The target is a bacterial glutamyl-tRNA amidotransferase, or possibly one domain of it, with the sequence: MTQTAPLKTRLNEDTKAAMRSGDKARLGTLRLMQAAIKQLEVDTRSDLDDTQILAALDKMVKQRRESISQYQNANREDLAAKEQAELEIIQAYLPQQLSEDEIRDHIEAAISETGAESPRDMGKVMGVLKPKLQGRADMGAVSGLVKARLS

The starting design is a 67-residue minibinder with the sequence: SPKELAGNSPDEYDEIHEEMAALVRRYAVREGYPPGRLAAAVEEVVELMKADMEADLDEILDEVRAQ

A model of the two together, with the target as the first chain:
Amino acid sequence: MTQTAPLKTRLNEDTKAAMRSGDKARLGTLRLMQAAIKQLEVDTRSDLDDTQILAALDKMVKQRRESISQYQNANREDLAAKEQAELEIIQAYLPQQLSEDEIRDHIEAAISETGAESPRDMGKVMGVLKPKLQGRADMGAVSGLVKARLS
Amino acid sequence: SPKELAGNSPDEYDEIHEEMAALVRRYAVREGYPPGRLAAAVEEVVELMKADMEADLDEILDEVRAQ
């Protein structure tokens, strides 16, 4: 039953709480999260369930990580800090993030399960990993770790 | 009353709506939506978000008035 979206309800409630408290930075990020969800609902003409919402939020985190890297490379730590603050707000709605050691354990298990031996097997490994790690790890970083391991 | 003026100012509503519309458009571009679809879909989301923001603000103001 995918009709219930407790995550969307929680986000809506937290948005109103941020309005009440006058936390403008948090409110802005929460509204951007609501907009991202609503855009997908408009595009698909359907209500999102929690799985789809988590996927959308994970994409937003990925964007923030990319922006942080770009700002740091440009020596703009002030802008990187702003993106980091937004990222932390979004991450609070994702499942507890996996540690690097836990990610490596999942990678080894997926390699063993698929019998992967080389980078050409990346698709098989990532196919196993994505359902398990989506929303709990940076999938771009995971992909890089898998490639390095299979090289 | 000062609460009503502070909470229901048309300029304050317009500021929030314009700021959110800019954020939605920026989000849609960052997500790589095709330019041909961007304008219509983004405009619909902006209007829906405006309605939600107004409803949220109205609810909060009603809570304040009931205190």

The site is a helical surface on which the target's hydrophobic Met19, Leu32, Ala35, Ala36 and Val42 lie among basic residues, notably Lys16, Arg20, Arg31 and Lys38. The binder's second helix runs along these basic groups, while its first helix reaches the target's Leu32, Ala36 and Lys59. All structures and outcomes here come from computation, not experiment. Each mutant is compared with the parent sequence, meaning the best design up to that point.

## Mutant 1: R30K and E63W

The binder's Arg30, in the first helix, lies near the like-charged target Arg64, and its Glu63, in the second, forms a salt bridge with target Arg20. With lysine and tryptophan in their places, the mutant scores far below the parent sequence and cannot be placed reliably on the target. Lysine keeps the possible repulsion and tryptophan gives up an ion pair, but their effects cannot be separated here.

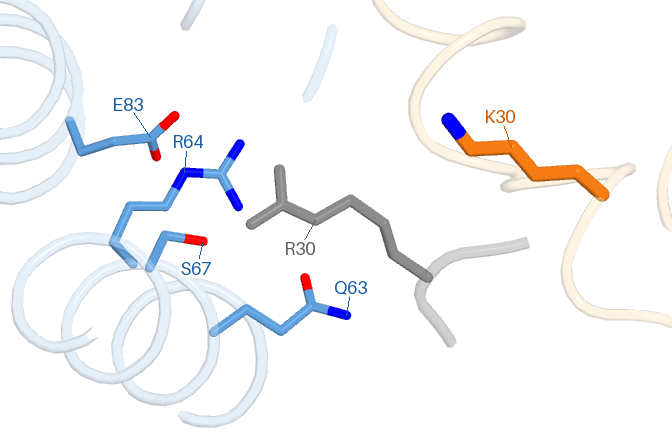
R30K laid onto the earlier pose near target Gln63, Arg64, Ser67 and Glu83, with the old side chain gray, the new one orange and target residues blue. Dashes in these pictures mark polar contacts in a single prediction; the text goes by what most predictions agree on, which may be fewer bonds.

## Mutant 2: M49Q and D56E

Both substitutions fall in the binder's second helix. Met49 lies against target Arg31, Gln34, Ala35 and Lys38, while Asp56 touches target Lys16 and Met19 and pairs with Arg31. The mutant scores far below the parent, and its binding mode is uncertain. Glutamine may be too polar for the methionine's niche, or the longer acid may misplace its charge.

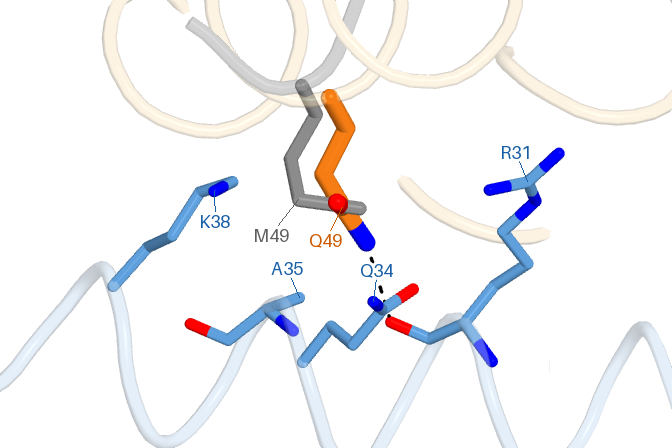
M49Q with target Arg31, Gln34, Ala35 and Lys38.

## Mutant 3: A28V and R30V

Two valines enter the binder's first helix, replacing Ala28, which has no steady target contact, and Arg30, the neighbor of target Arg64. This mutant also scores far below the parent, without a dependable model of the complex. Any relief of charge repulsion is evidently insufficient, perhaps because β-branched residues suit a helix poorly.

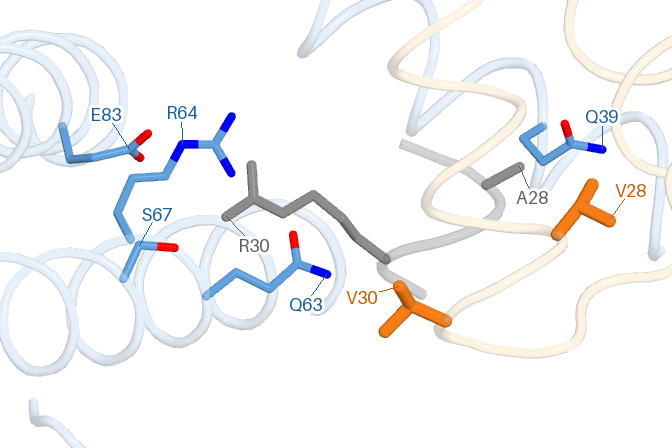
R30V and A28V laid onto the earlier pose, with target Gln39, Gln63, Arg64, Ser67 and Glu83.

## Mutant 4: L23F

Leu23, in the binder's first helix, makes a hydrophobic contact with target Leu32. Phenylalanine here scores below the parent. The ring keeps Leu32 and also reaches target Ala36 and Met60, so wider contact need not mean a better fit. Its rigid bulk may hinder the seating of the helix.

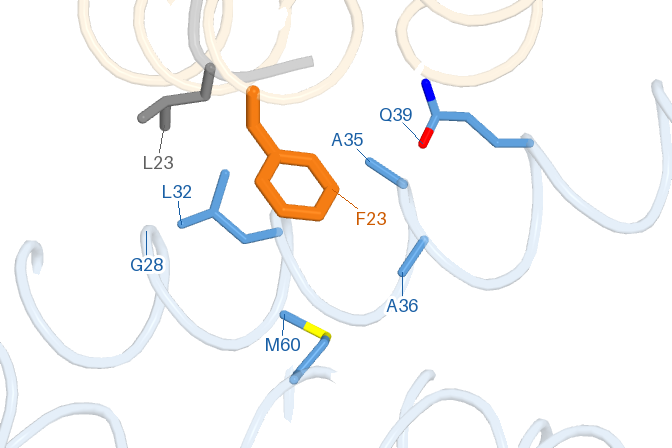
L23F among target Gly28, Leu32, Ala35, Ala36, Gln39 and Met60.

## Mutant 5: E63Y

The binder's Glu63, partner of target Arg20, is now replaced on its own, by tyrosine. The mutant scores far below the parent, and no reliable pose emerges. An aromatic ring can stack against arginine but cannot balance its charge. Together with the tryptophan of mutant 1, this suggests that the position calls for an acid.

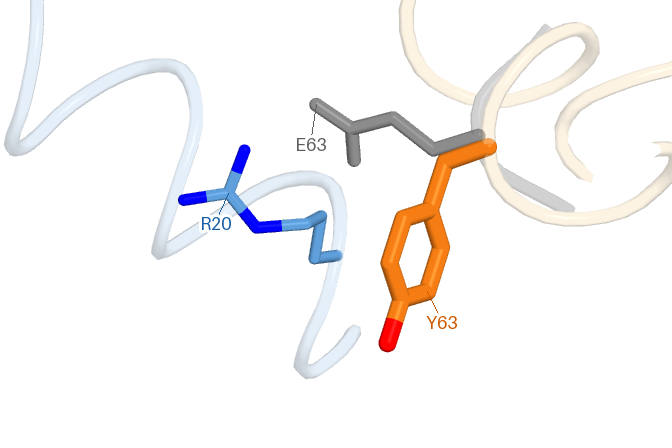
E63Y beside target Arg20.

## Mutant 6: E31D

Glu31, at the end of the binder's first helix, rests against target Lys59 and forms a salt bridge with it. Shortened to aspartate, it yields a mutant that scores far below the parent and has no well-defined position on the target. Since the charge is unchanged, the likely cause is lost reach or the lower helix propensity of aspartate.

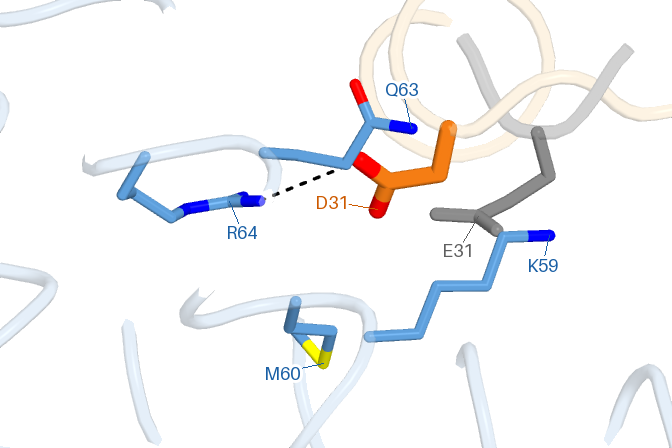
E31D with target Lys59, Met60, Gln63 and Arg64.

## Mutant 7: E59H

The binder's Glu59, in the second helix, lies along target Lys16 and pairs with its charge. The histidine mutant scores below the parent, again with an uncertain pose. A mostly neutral imidazole is presumably a poor substitute for a carboxylate beside lysine.

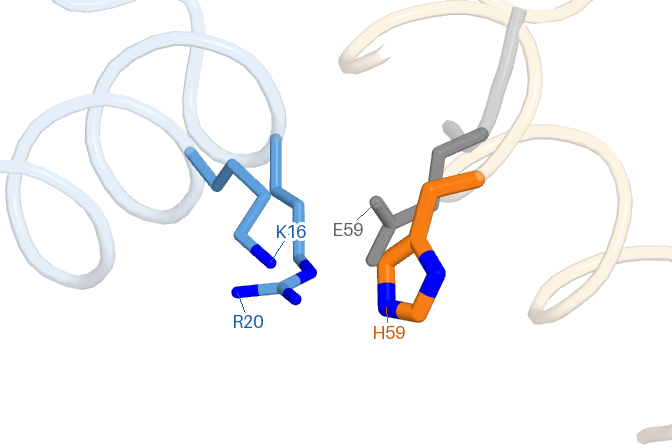
E59H near target Lys16 and Arg20.

## Mutant 8: L38S

Leu38 sits in the loop between the binder's helices and makes no lasting contact with the target. With serine here, the mutant scores above the parent and becomes the new parent sequence.

Ser38 does not engage the target either. However, the neighboring binder Arg37 now lies against target Gln39 and forms a salt bridge with Asp43, and binder Leu23 gains contact with target Arg31. The benefit appears indirect: a small polar residue may let the loop settle so that Arg37 meets its partner.

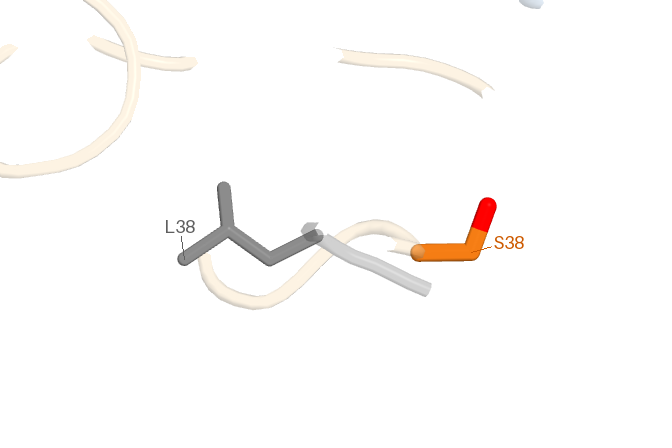
L38S, with no target residue close enough to be drawn.

## Mutant 9: P2S, Y33E and M49K

The binder's Pro2 has no steady target contact, its loop residue Tyr33 now rests on target Lys59, and Met49 occupies its niche among target Arg31, Gln34, Ala35 and Lys38. The triple mutant scores far below the parent and cannot be positioned with confidence. Lys49 would bring positive charge between basic residues, and Glu33 removes an aromatic surface. Both replacements of Met49 accompany large losses, though neither is tested alone.

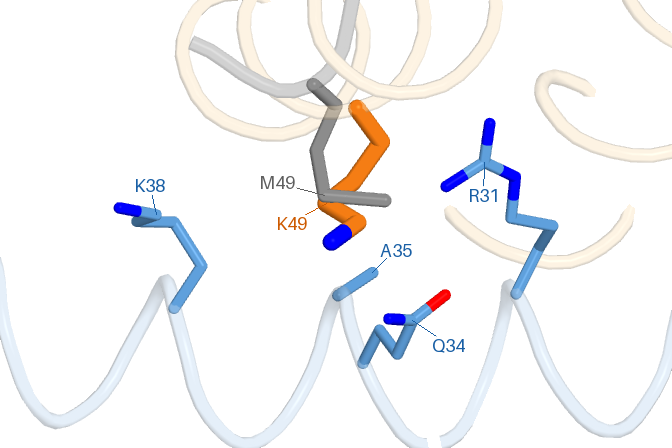
M49K with target Arg31, Gln34, Ala35 and Lys38.

## Mutant 10: A28Y and E44R

The binder's Ala28 is clear of the target, whereas Glu44, in the second helix, touches target Val42 and pairs with Arg45. The mutant scores about level with the parent, which is retained. Arg44 loses the salt bridge and only grazes Val42, but Tyr28 hydrogen-bonds to target Gln39 and binder Arg30 pairs with target Glu86. Gains and losses may cancel, or each may matter little.

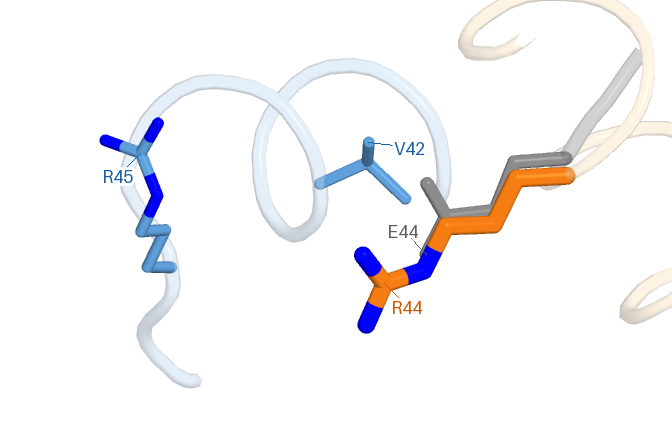
E44R beside target Val42 and Arg45.

## Mutant 11: P2S, A28Y and V46F

These substitutions affect the binder's N-terminal loop, first helix and second helix, at positions with no regular target contact. The mutant scores above the parent, and all three are carried forward.

None of the new side chains touches the target consistently. Elsewhere, binder Glu31 gains contact with target Met60, while binder Met20 loses target Arg31 and binder Arg30 loses a hydrogen bond to target Ser67. These contacts do not explain the gain, and no single substitution can be credited.

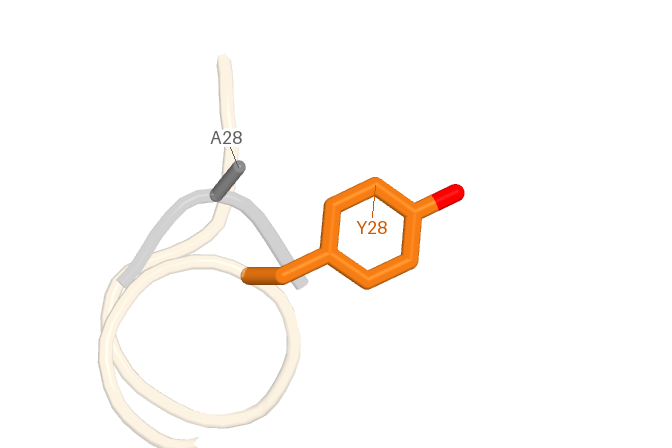
A28Y, with no target residue near enough to be shown.

## Mutant 12: E18L and D52E

Glu18, in the binder's first helix, does not engage the target, while Asp52, in the second, forms a salt bridge with target Lys38. The mutant scores on a par with the parent and is not kept. Leu18 remains out of contact, and Glu52 preserves the bridge while adding a hydrogen bond to target Gln34. The flexible lysine seems to accommodate either length of acid.

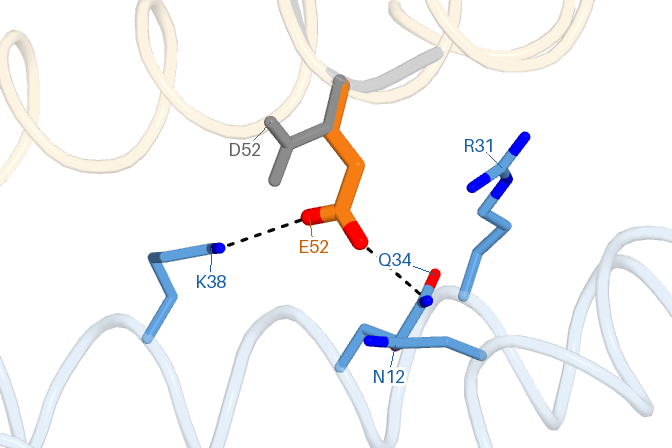
D52E with target Asn12, Arg31, Gln34 and Lys38.

## Mutant 13: D56Q

The binder's Asp56, which touches target Lys16 and Met19 and pairs with Arg31, becomes a neutral glutamine. This scores below the parent. Gln56 keeps the packing and hydrogen-bonds to target Asn12 and Arg31, and binder Ile60 gains contact with Lys16. These apparently do not repay the lost salt bridge, although added length could also count, as it could for the glutamate of mutant 2.

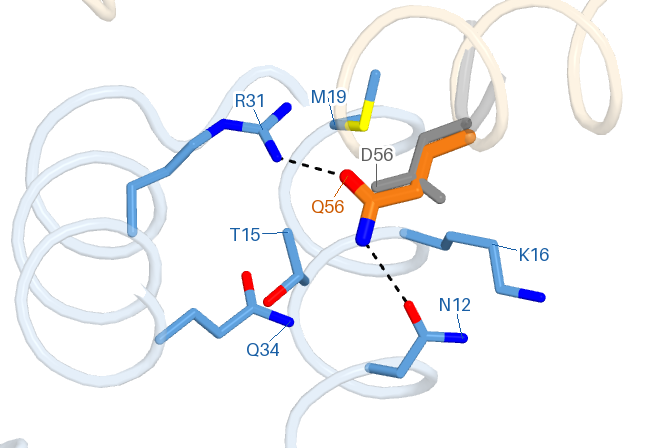
D56Q among target Asn12, Thr15, Lys16, Met19, Arg31 and Gln34.

## Mutant 14: D14K and D52E

Here the charge is reversed at Asp14, a residue of the binder's first helix with no steady target contact, and binder Asp52, the partner of target Lys38, is again lengthened. The mutant scores far above the parent and takes its place.

Lys14 stays off the target and Glu52 keeps the salt bridge, but the pose shifts. The binder's N-terminal loop now meets target Arg20, through backbone hydrogen bonds from Ser2 and Ala6 and packing by Leu5. In exchange, binder Leu23, Arg26 and Tyr27 lose contacts with target Arg31, Glu86 and Gln39, respectively.

The newly engaged loop plausibly accounts for the gain. Since D52E brings no net change in mutant 12, D14K may favor this arrangement, but it is never tested alone.

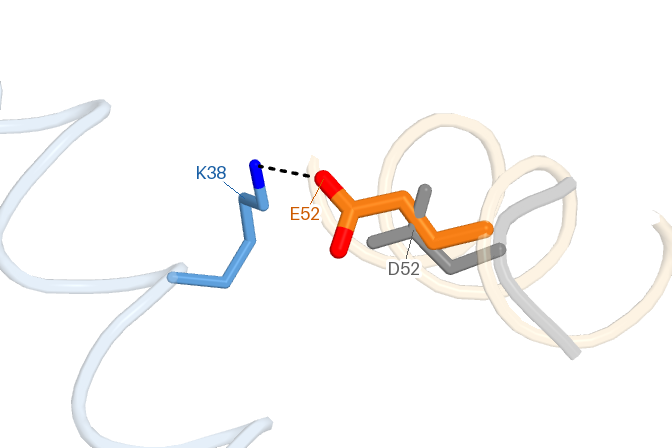
D52E beside target Lys38.

## Mutant 15: R37V, L57V and E63Q

The binder's Arg37 pairs with target Asp43, Leu57 rests on target Met19, and Glu63 pairs with target Arg20. Replacing all three gives a mutant that scores far below the parent.

Val57 still contacts Met19, but Val37 and Gln63 only brush their former partners. The pose moves, and the N-terminal loop releases Arg20. Binder Tyr28 gains contact with target Gln39, while binder Arg30 approaches the like-charged target Arg64. Loss of the salt bridges is a likely cause, in keeping with the other Glu63 mutants, though the substitutions are not separated.

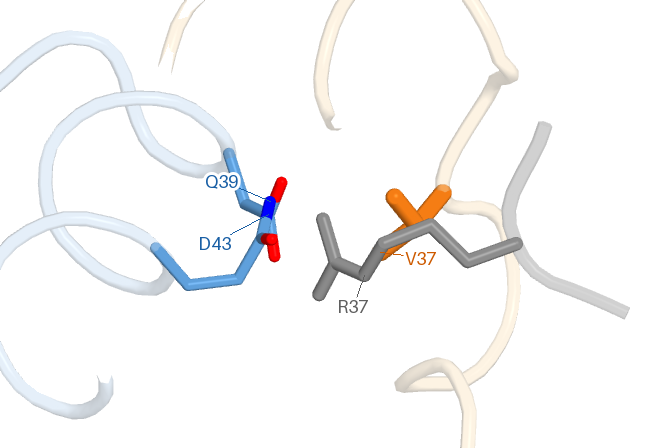
R37V near target Gln39 and Asp43, with the old binder laid onto the new pose.

## Mutant 16: I60Y

Ile60, in the binder's second helix, fits against target Met19 and Arg20. With tyrosine, the mutant scores far below the parent. The ring touches the same residues, but the pose shifts and the binder's Ser2, Leu5 and Ala6 lose Arg20. New contacts, from binder Glu15 to target Lys24 and from binder Arg26 to target Leu32 and Glu86, do not compensate. Tyrosine is probably too large for the space beside Arg20.

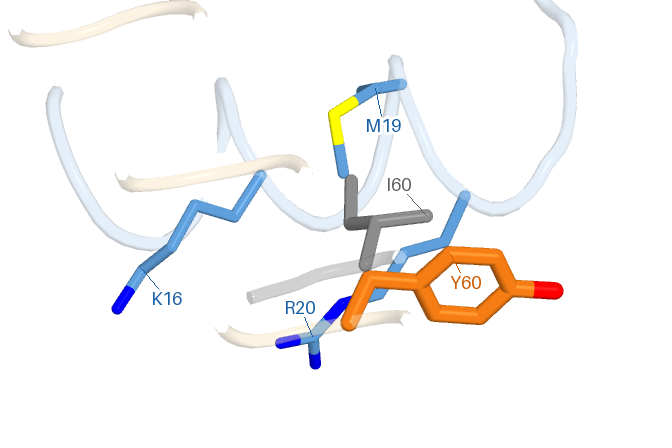
I60Y with target Lys16, Met19 and Arg20.

## What the target favors

The best design is mutant 14, which carries P2S, D14K, A28Y, L38S, V46F and D52E. It scores far above the starting design and has a confidently predicted interface. Its sequence is: SSKELAGNSPDEYKEIHEEMAALVRRYYVREGYPPGRSAAAVEEVFELMKAEMEADLDEILDEVRAQ

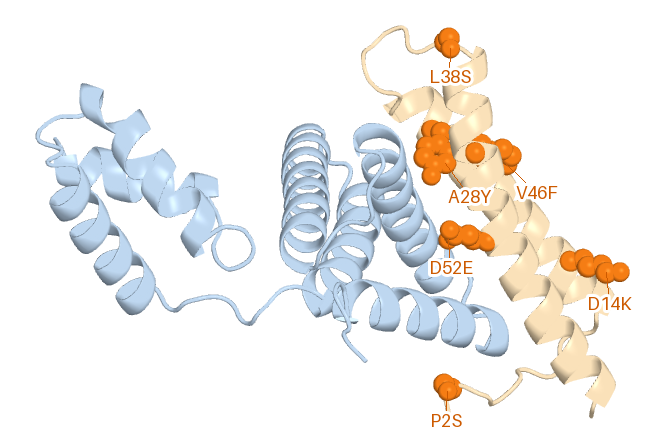
The final complex, with the target pale blue, the binder pale orange and side chains that differ from the start as orange spheres.

The predictions favor a row of acids on the binder's second helix, facing the target's basic residues: Asp or Glu at 52 for Lys38, Asp56 for Arg31, Glu59 for Lys16 and Arg20, and Glu63 for Arg20. Target Arg20 is also held by the binder's N-terminal loop and Tyr13. Further salt bridges join binder Glu19 to target Lys24 and binder Arg37 to target Asp43, the latter appearing once Ser38 is in place.

Nonpolar binder residues supply the packing. Leu57 and Ile60 cover target Met19, Met49 lies on Ala35, and Met20, Leu23 and Tyr27 span the target surface from Leu27 to Ala36.

The predictions argue against neutral residues at binder positions 56, 59 and 63, a shorter acid at 31, and the larger rings tried at 23 and 60. Less certainly, they disfavor polar residues at 49. Positions that do not touch the target also deserve attention, since the computed gains here come with changes in contacts away from the substituted side chains.